# Substitutions in a nanobody designed against a carrier domain-containing protein

The target was a carrier domain-containing protein from Campylobacterales.

Target sequence: MKINLLKKEEKMETKIIKIASELFESNITIESKIGDVENWDSLGQINLFMAIESDLGLSFDPDDVIANDTIKKIIELIDRNKL

Starting nanobody, numbered sequentially along the chain: QVQLVESGGGLVQAGGSLRLSCAASGRTSSILLTGWFRQAPGKEREIVGAIFVTYGLTYYADSVRGRVTISRDYAQNTVYLQMNSLKPEDTAVYYCAAQRGPAGGSARYARNFDYWGQGTQVTVSS

The predicted pose of the binder on its target:
Amino acid sequence: MKINLLKKEEKMETKIIKIASELFESNITIESKIGDVENWDSLGQINLFMAIESDLGLSFDPDDVIANDTIKKIIELIDRNKL
Amino acid sequence: QVQLVESGGGLVQAGGSLRLSCAASGRTSSILLTGWFRQAPGKEREIVGAIFVTYGLTYYADSVRGRVTISRDYAQNTVYLQMNSLKPEDTAVYYCAAQRGPAGGSARYARNFDYWGQGTQVTVSS
């Protein structure tokens, strides 16, 4: 049902933002990108994906870790791989 | 639990090379990343670089970029730091450290690492 899909998509966005906010100790939104906060640099980008994999039980290719440098892109990547 | 042992430090002339090793033992399967830090006299520990286990991706601090390489031998549970074109300002005690689980925080900061080796001295003479 579409209601379940909307809840799932909302839950994923909320989960990713929470993981990033805790990791970077900063206010993170869906529009946030690498460089917006001090701890979100190239090292922080890899850290973020590692935390997402660990928390959500996902697996990412290294090229995707480097390329998807906004919260929105990360969510879109996860959604594409689920379909 | 997890024990880390560094080796390979010593005295080397400027322009020379050293390879440091970090051997891990114990419950190593939960290690997500291994970092190399260094501490010069009177300074705080600073990250030199890191290797992330699942991705094979590496990070290098600007102060060493282009001069160091981190690699891993999975069979021996050993991480290497190859240092080339060494300078006197690279003189420091070098530590390896490991982070477990997603609760570690930013890998830039020493306080976020769970396990530490004893350190190995690198001295670069002019």

All structures and binding effects described here were computed, not measured.

## 1. T54K and A107L

This mutant scored level with the starting design, which remained the template (the best design so far). In CDR2, K54 replaced a marginal contact with a salt bridge to target E53 and a hydrogen bond to target S59. In CDR3, L107 packed against target L43 and N47 but lacked the alanine's backbone hydrogen bond to N47. Binder Y55 also lost packing against target F49 and M50, so gains and losses may have cancelled.

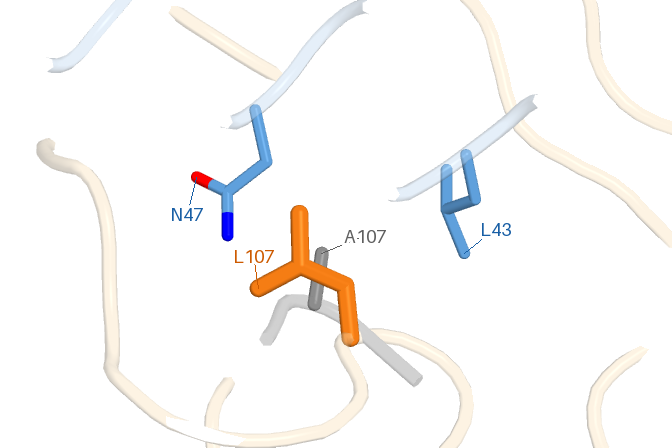
A107L beside target L43 and N47, with the old side chain gray, the new one orange and target residues blue. Here and below, any dashes link polar atoms that lie close in one sampled model; the text follows the consensus of the predictions, so the two can differ.

## 2. L32I, L57F and S106E

With these substitutions, predicted binding was much weaker, and no reliable pose emerged. In the template, L32 of CDR1 rested on target M50, while L57 of CDR2 lay against a hydrophobic patch of target I46, P62, V65 and I66. Phenylalanine may have been too bulky there, although either accompanying change could have been responsible.

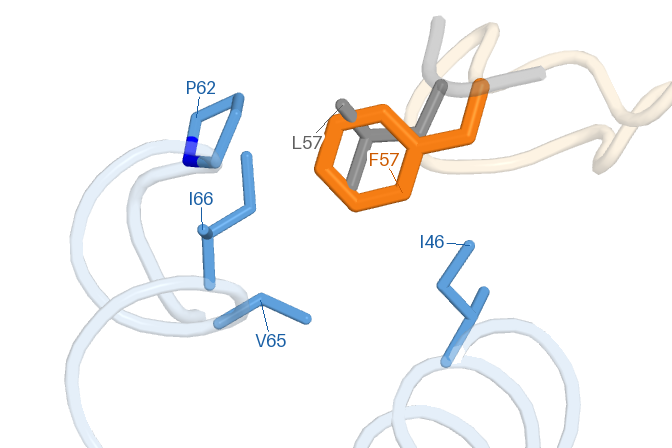
L57F with target I46, P62, V65 and I66.

## 3. L57G, P102A and R108K

The mutant was far inferior by the score and could not be placed confidently. Glycine removed the side chain covering the hydrophobic patch, a plausible cost. In CDR3, lysine kept the charge that R108 had paired with target D41, while alanine replaced a proline that only grazed the target.

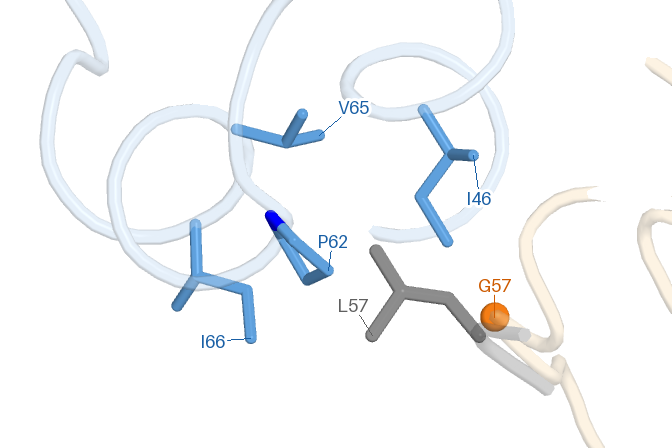
L57G overlaid on the template's pose, with target I46, P62, V65 and I66.

## 4. S106R, R108Q and Y109N

These CDR3 substitutions weakened predicted binding and left the pose uncertain. Binder R108 had formed a salt bridge with target D41, and Y109 a hydrogen bond with target N39. Disturbing both while enlarging position 106 may have unsettled the loop.

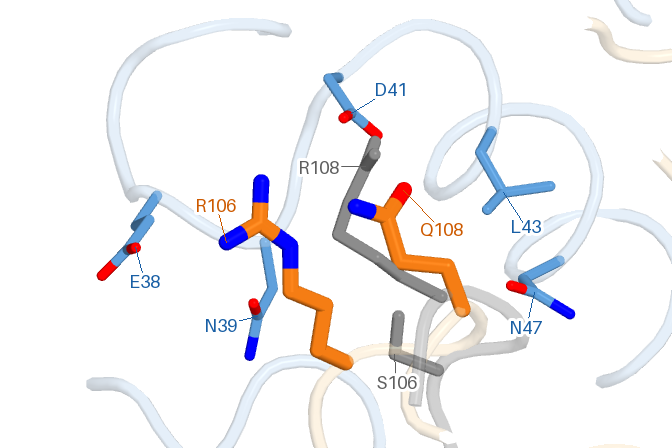
S106R and R108Q overlaid on the template's pose, near target E38, N39, D41, L43 and N47.

## 5. S106D and A107L

The pair proved markedly inferior by the score, with no dependable pose. Because A107L had been tolerated in mutant 1, S106D was the likelier cause. The serine had lain close to target L23 and N47, where a negative charge might be unwelcome given the acidic residues nearby.

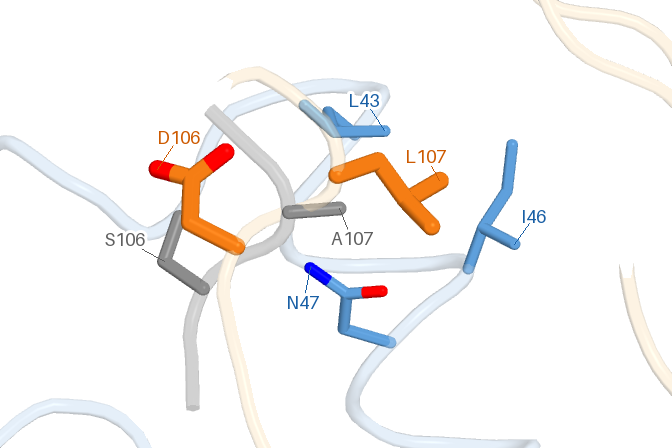
A107L and S106D with target L43, I46 and N47.

## 6. Y59L, Q99N and P102G

Predicted binding became far weaker, and the model settled on no convincing pose. Y59 in CDR2 had packed against target L43, whereas Q99 and P102 in CDR3 made only glancing contacts. Loss of the aromatic ring or a more flexible loop could explain the result.

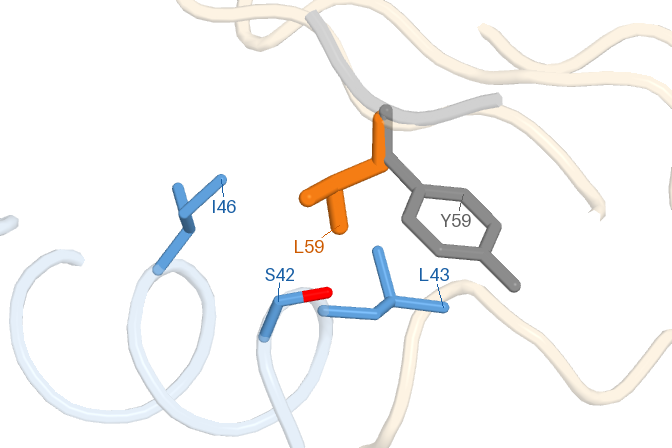
Y59L overlaid on the template's pose, with target S42, L43 and I46.

## 7. T54K, Y55W and A107L

This mutant was superior by the score and became the template. It differed from mutant 1 only by Y55W in CDR2, which pointed to tryptophan as the decisive change in this background.

Y55 had packed against target I46, F49, M50, E53 and V65, with hydrogen bonds to E53 and the backbone of F49 and M50. W55 kept that packing, extended it to target P62 and hydrogen-bonded instead to the backbone of target F60. Its broader ring probably covered this largely hydrophobic surface better.

Binder K54 again formed a salt bridge with target E53, and L107 packed against target L43 and N47. Elsewhere in CDR3, P102 gained packing on target M50 and A51, and the A103 backbone bonded to target N47, while R108 lost its packing and Y109 its hydrogen bond.

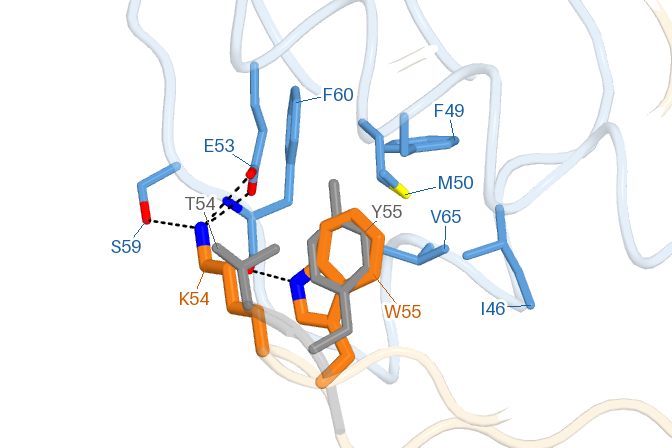
Y55W and T54K with target I46, F49, M50, E53, S59, F60 and V65.

## 8. F52Y, P102F and L107F

Compared with the new template, the mutant had much weaker predicted binding and no trustworthy pose. All three positions had packed against the target helix carrying L43, I46, N47, M50 and A51. Enlarging them together may have crowded that surface.

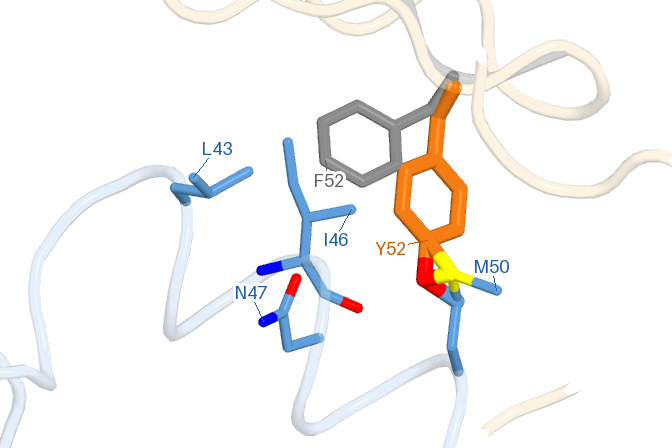
F52Y with target L43, I46, N47 and M50.

## 9. L32V, L57M and R108Y

By the score this combination was greatly inferior, and its pose was unresolved. It shortened the side chain resting on target M50, put a flexible methionine on the hydrophobic patch and removed the charge facing target D41. The three effects could not be separated.

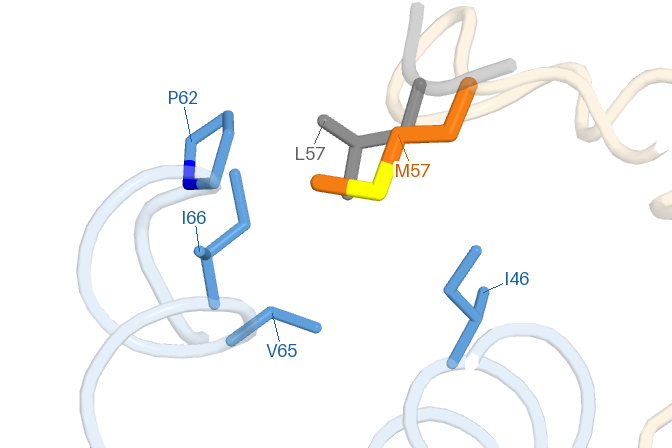
L57M with target I46, P62, V65 and I66.

## 10. L57I, G105V and L107F

Much weaker binding was predicted, without a credible pose. Binder G105 in CDR3 had made a backbone-to-backbone hydrogen bond with target L23, and valine may have hindered that close approach. The altered shapes at binder positions 57 and 107 could also have disrupted packing.

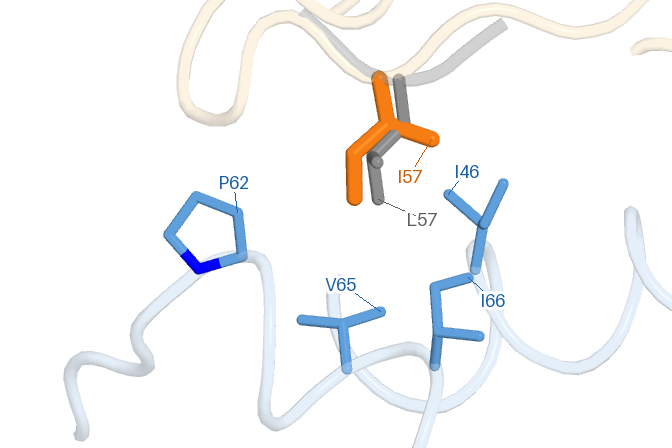
L57I with target I46, P62, V65 and I66.

## 11. L57A, P102S and L107M

The mutant scored as far inferior and yielded no reliable complex. Alanine offered the hydrophobic patch less surface, and serine put a polar group where proline had met target M50 and A51. Both were plausible costs, while the effect of methionine beside target L43 was unknown.

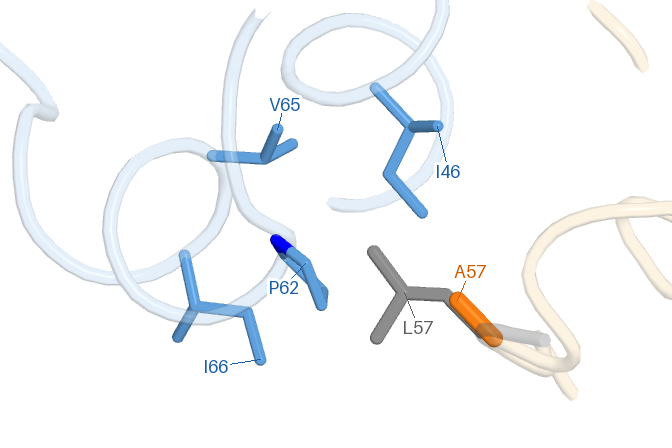
L57A overlaid on the template's pose, with target I46, P62, V65 and I66.

## 12. L57G, P102I and A103P

Predicted binding was drastically weaker, and the placement was uncertain. Besides removing the L57 side chain, these substitutions probably reshaped CDR3, where the A103 backbone had bonded to target N47. Proline restricts the backbone and has no amide hydrogen to donate.

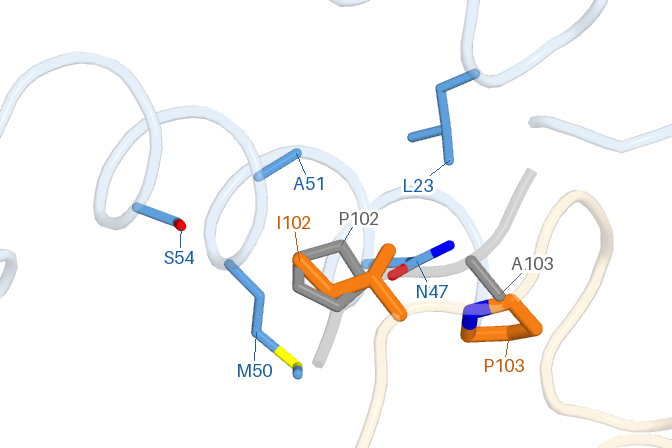
P102I and A103P with target L23, N47, M50, A51 and S54.

## 13. F52S and N112A

The pair made predicted binding much stronger, and both substitutions were carried forward. The contacts did not explain this. F52 in CDR2 had packed against target L43, I46 and M50, whereas serine only brushed I46, and position 112 in CDR3 had no stable target contact in either form. A smaller residue may have let the loops settle better, but neither substitution was tested alone.

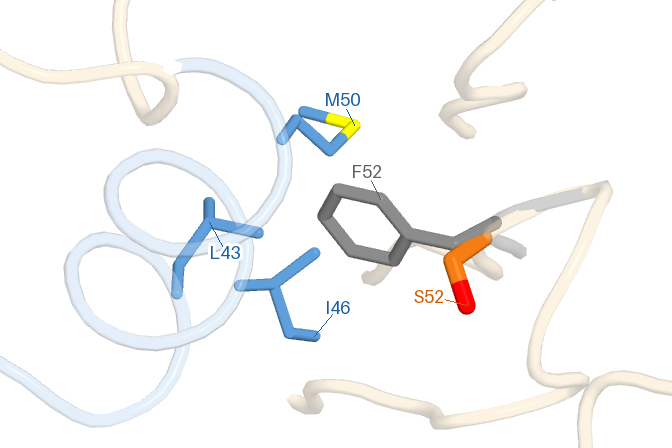
F52S with target L43, I46 and M50.

## 14. Q99L, G104P and F113Y

Superior by the score, this CDR3 mutant became the next template. G104 had only skimmed target L23 and E25, whereas P104 packed against E25 and may have stiffened the loop. Binder L99 remained a marginal contact and Y113 made no lasting one, although either could have helped indirectly.

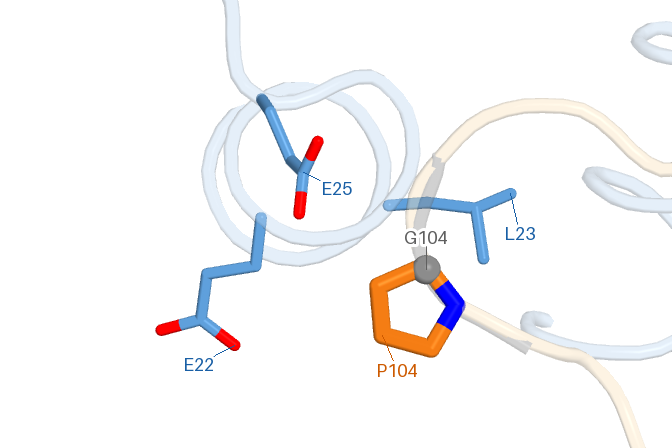
G104P with target E22, L23 and E25.

## 15. L107A, R108A and A112S

Predicted binding was essentially unchanged, and the template was retained. Binder A107 still packed against target L43 but no longer against N47, and A108 lost the salt bridge to target D41. Position 112 still made no stable contact. Binder P104 lost its packing, while P102 gained packing on target S54 and the G105 backbone bonded to target N39. The salt bridge thus appeared dispensable here, perhaps because the loop compensated.

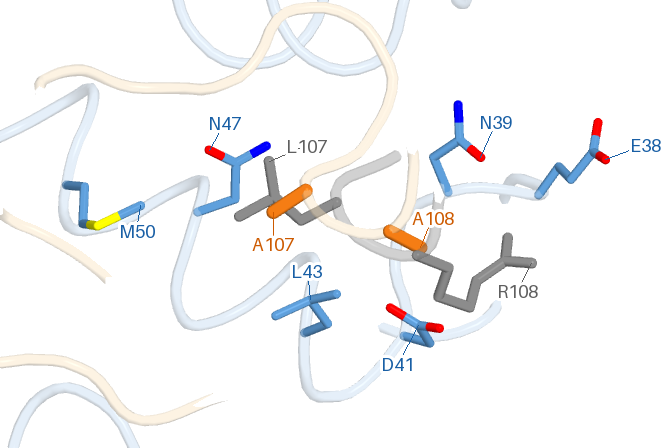
L107A and R108A with target E38, N39, D41, L43, N47 and M50.

## 16. V53L, L107A and Y113F

The score rated this mutant comparable to the template, which was kept. Neither binder position 53 nor 113 engaged the target consistently. The packing of binder residues 107 and 104 on target N47 and E25, respectively, was lost again. New bonds from binder G105 to target N39 and from R108 to target E38 may have offset this.

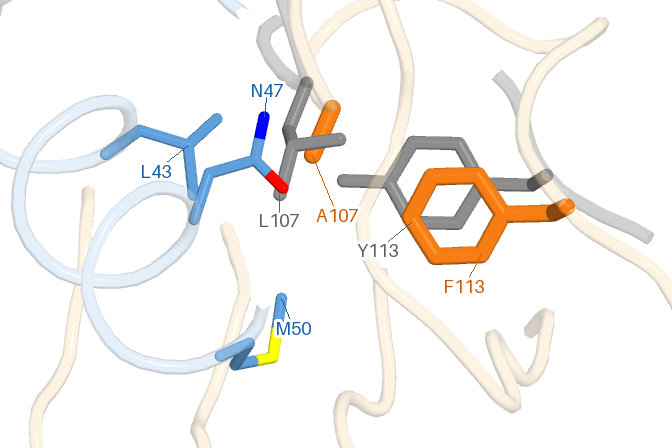
L107A and Y113F with target L43, N47 and M50.

## 17. W55V and G105R

These substitutions left the mutant far inferior by the score. Of the tryptophan's broad footprint, valine kept only the packing on target P62, and neighboring binder K54 lost its contacts with target E53 and S59. Binder R105 lacked the glycine's backbone bond to target L23. The CDR2 losses probably mattered most, although the two changes were not separated.

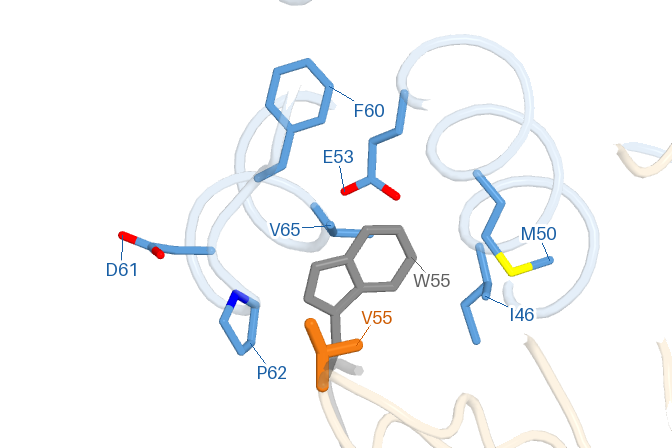
W55V with target I46, M50, E53, F60, D61, P62 and V65.

## Final design and target preferences

The best design was mutant 14, carrying F52S, T54K, Y55W, Q99L, G104P, A107L, N112A and F113Y. Its interface was modelled confidently, and its predicted binding was far stronger than that of the starting nanobody.

Final sequence: QVQLVESGGGLVQAGGSLRLSCAASGRTSSILLTGWFRQAPGKEREIVGAISVKWGLTYYADSVRGRVTISRDYAQNTVYLQMNSLKPEDTAVYYCAALRGPAPGSLRYARAYDYWGQGTQVTVSS

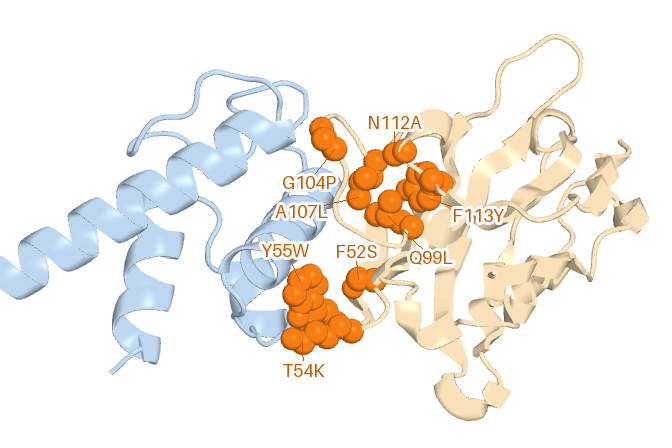
The final complex, with the target pale blue, the binder pale orange and substituted side chains as orange spheres.

The predictions favored hydrophobic coverage of the target's helices, led by a large aromatic residue at binder position 55 spanning target I46, F49, M50, P62 and V65. Leucine appeared to suit position 57, since every mutant replacing it was far inferior by the score, although each carried other changes. Binder L32 and Y59 supplied further packing on target M50 and L43, and a positive K54 complemented target E53.

In CDR3, the favored arrangement had prolines at 102 and 104, with small A103 and G105 making backbone bonds to target N47 and L23. Position 107 accepted leucine or alanine, and the R108 salt bridge seemed optional. The predictions also favored a small serine at 52 together with alanine at 112, despite the lost packing.

On the evidence of combined substitutions, the predictions argued against shrinking W55, replacing L57, P102 or G105, adding a charge at 106, or placing phenylalanine at 107.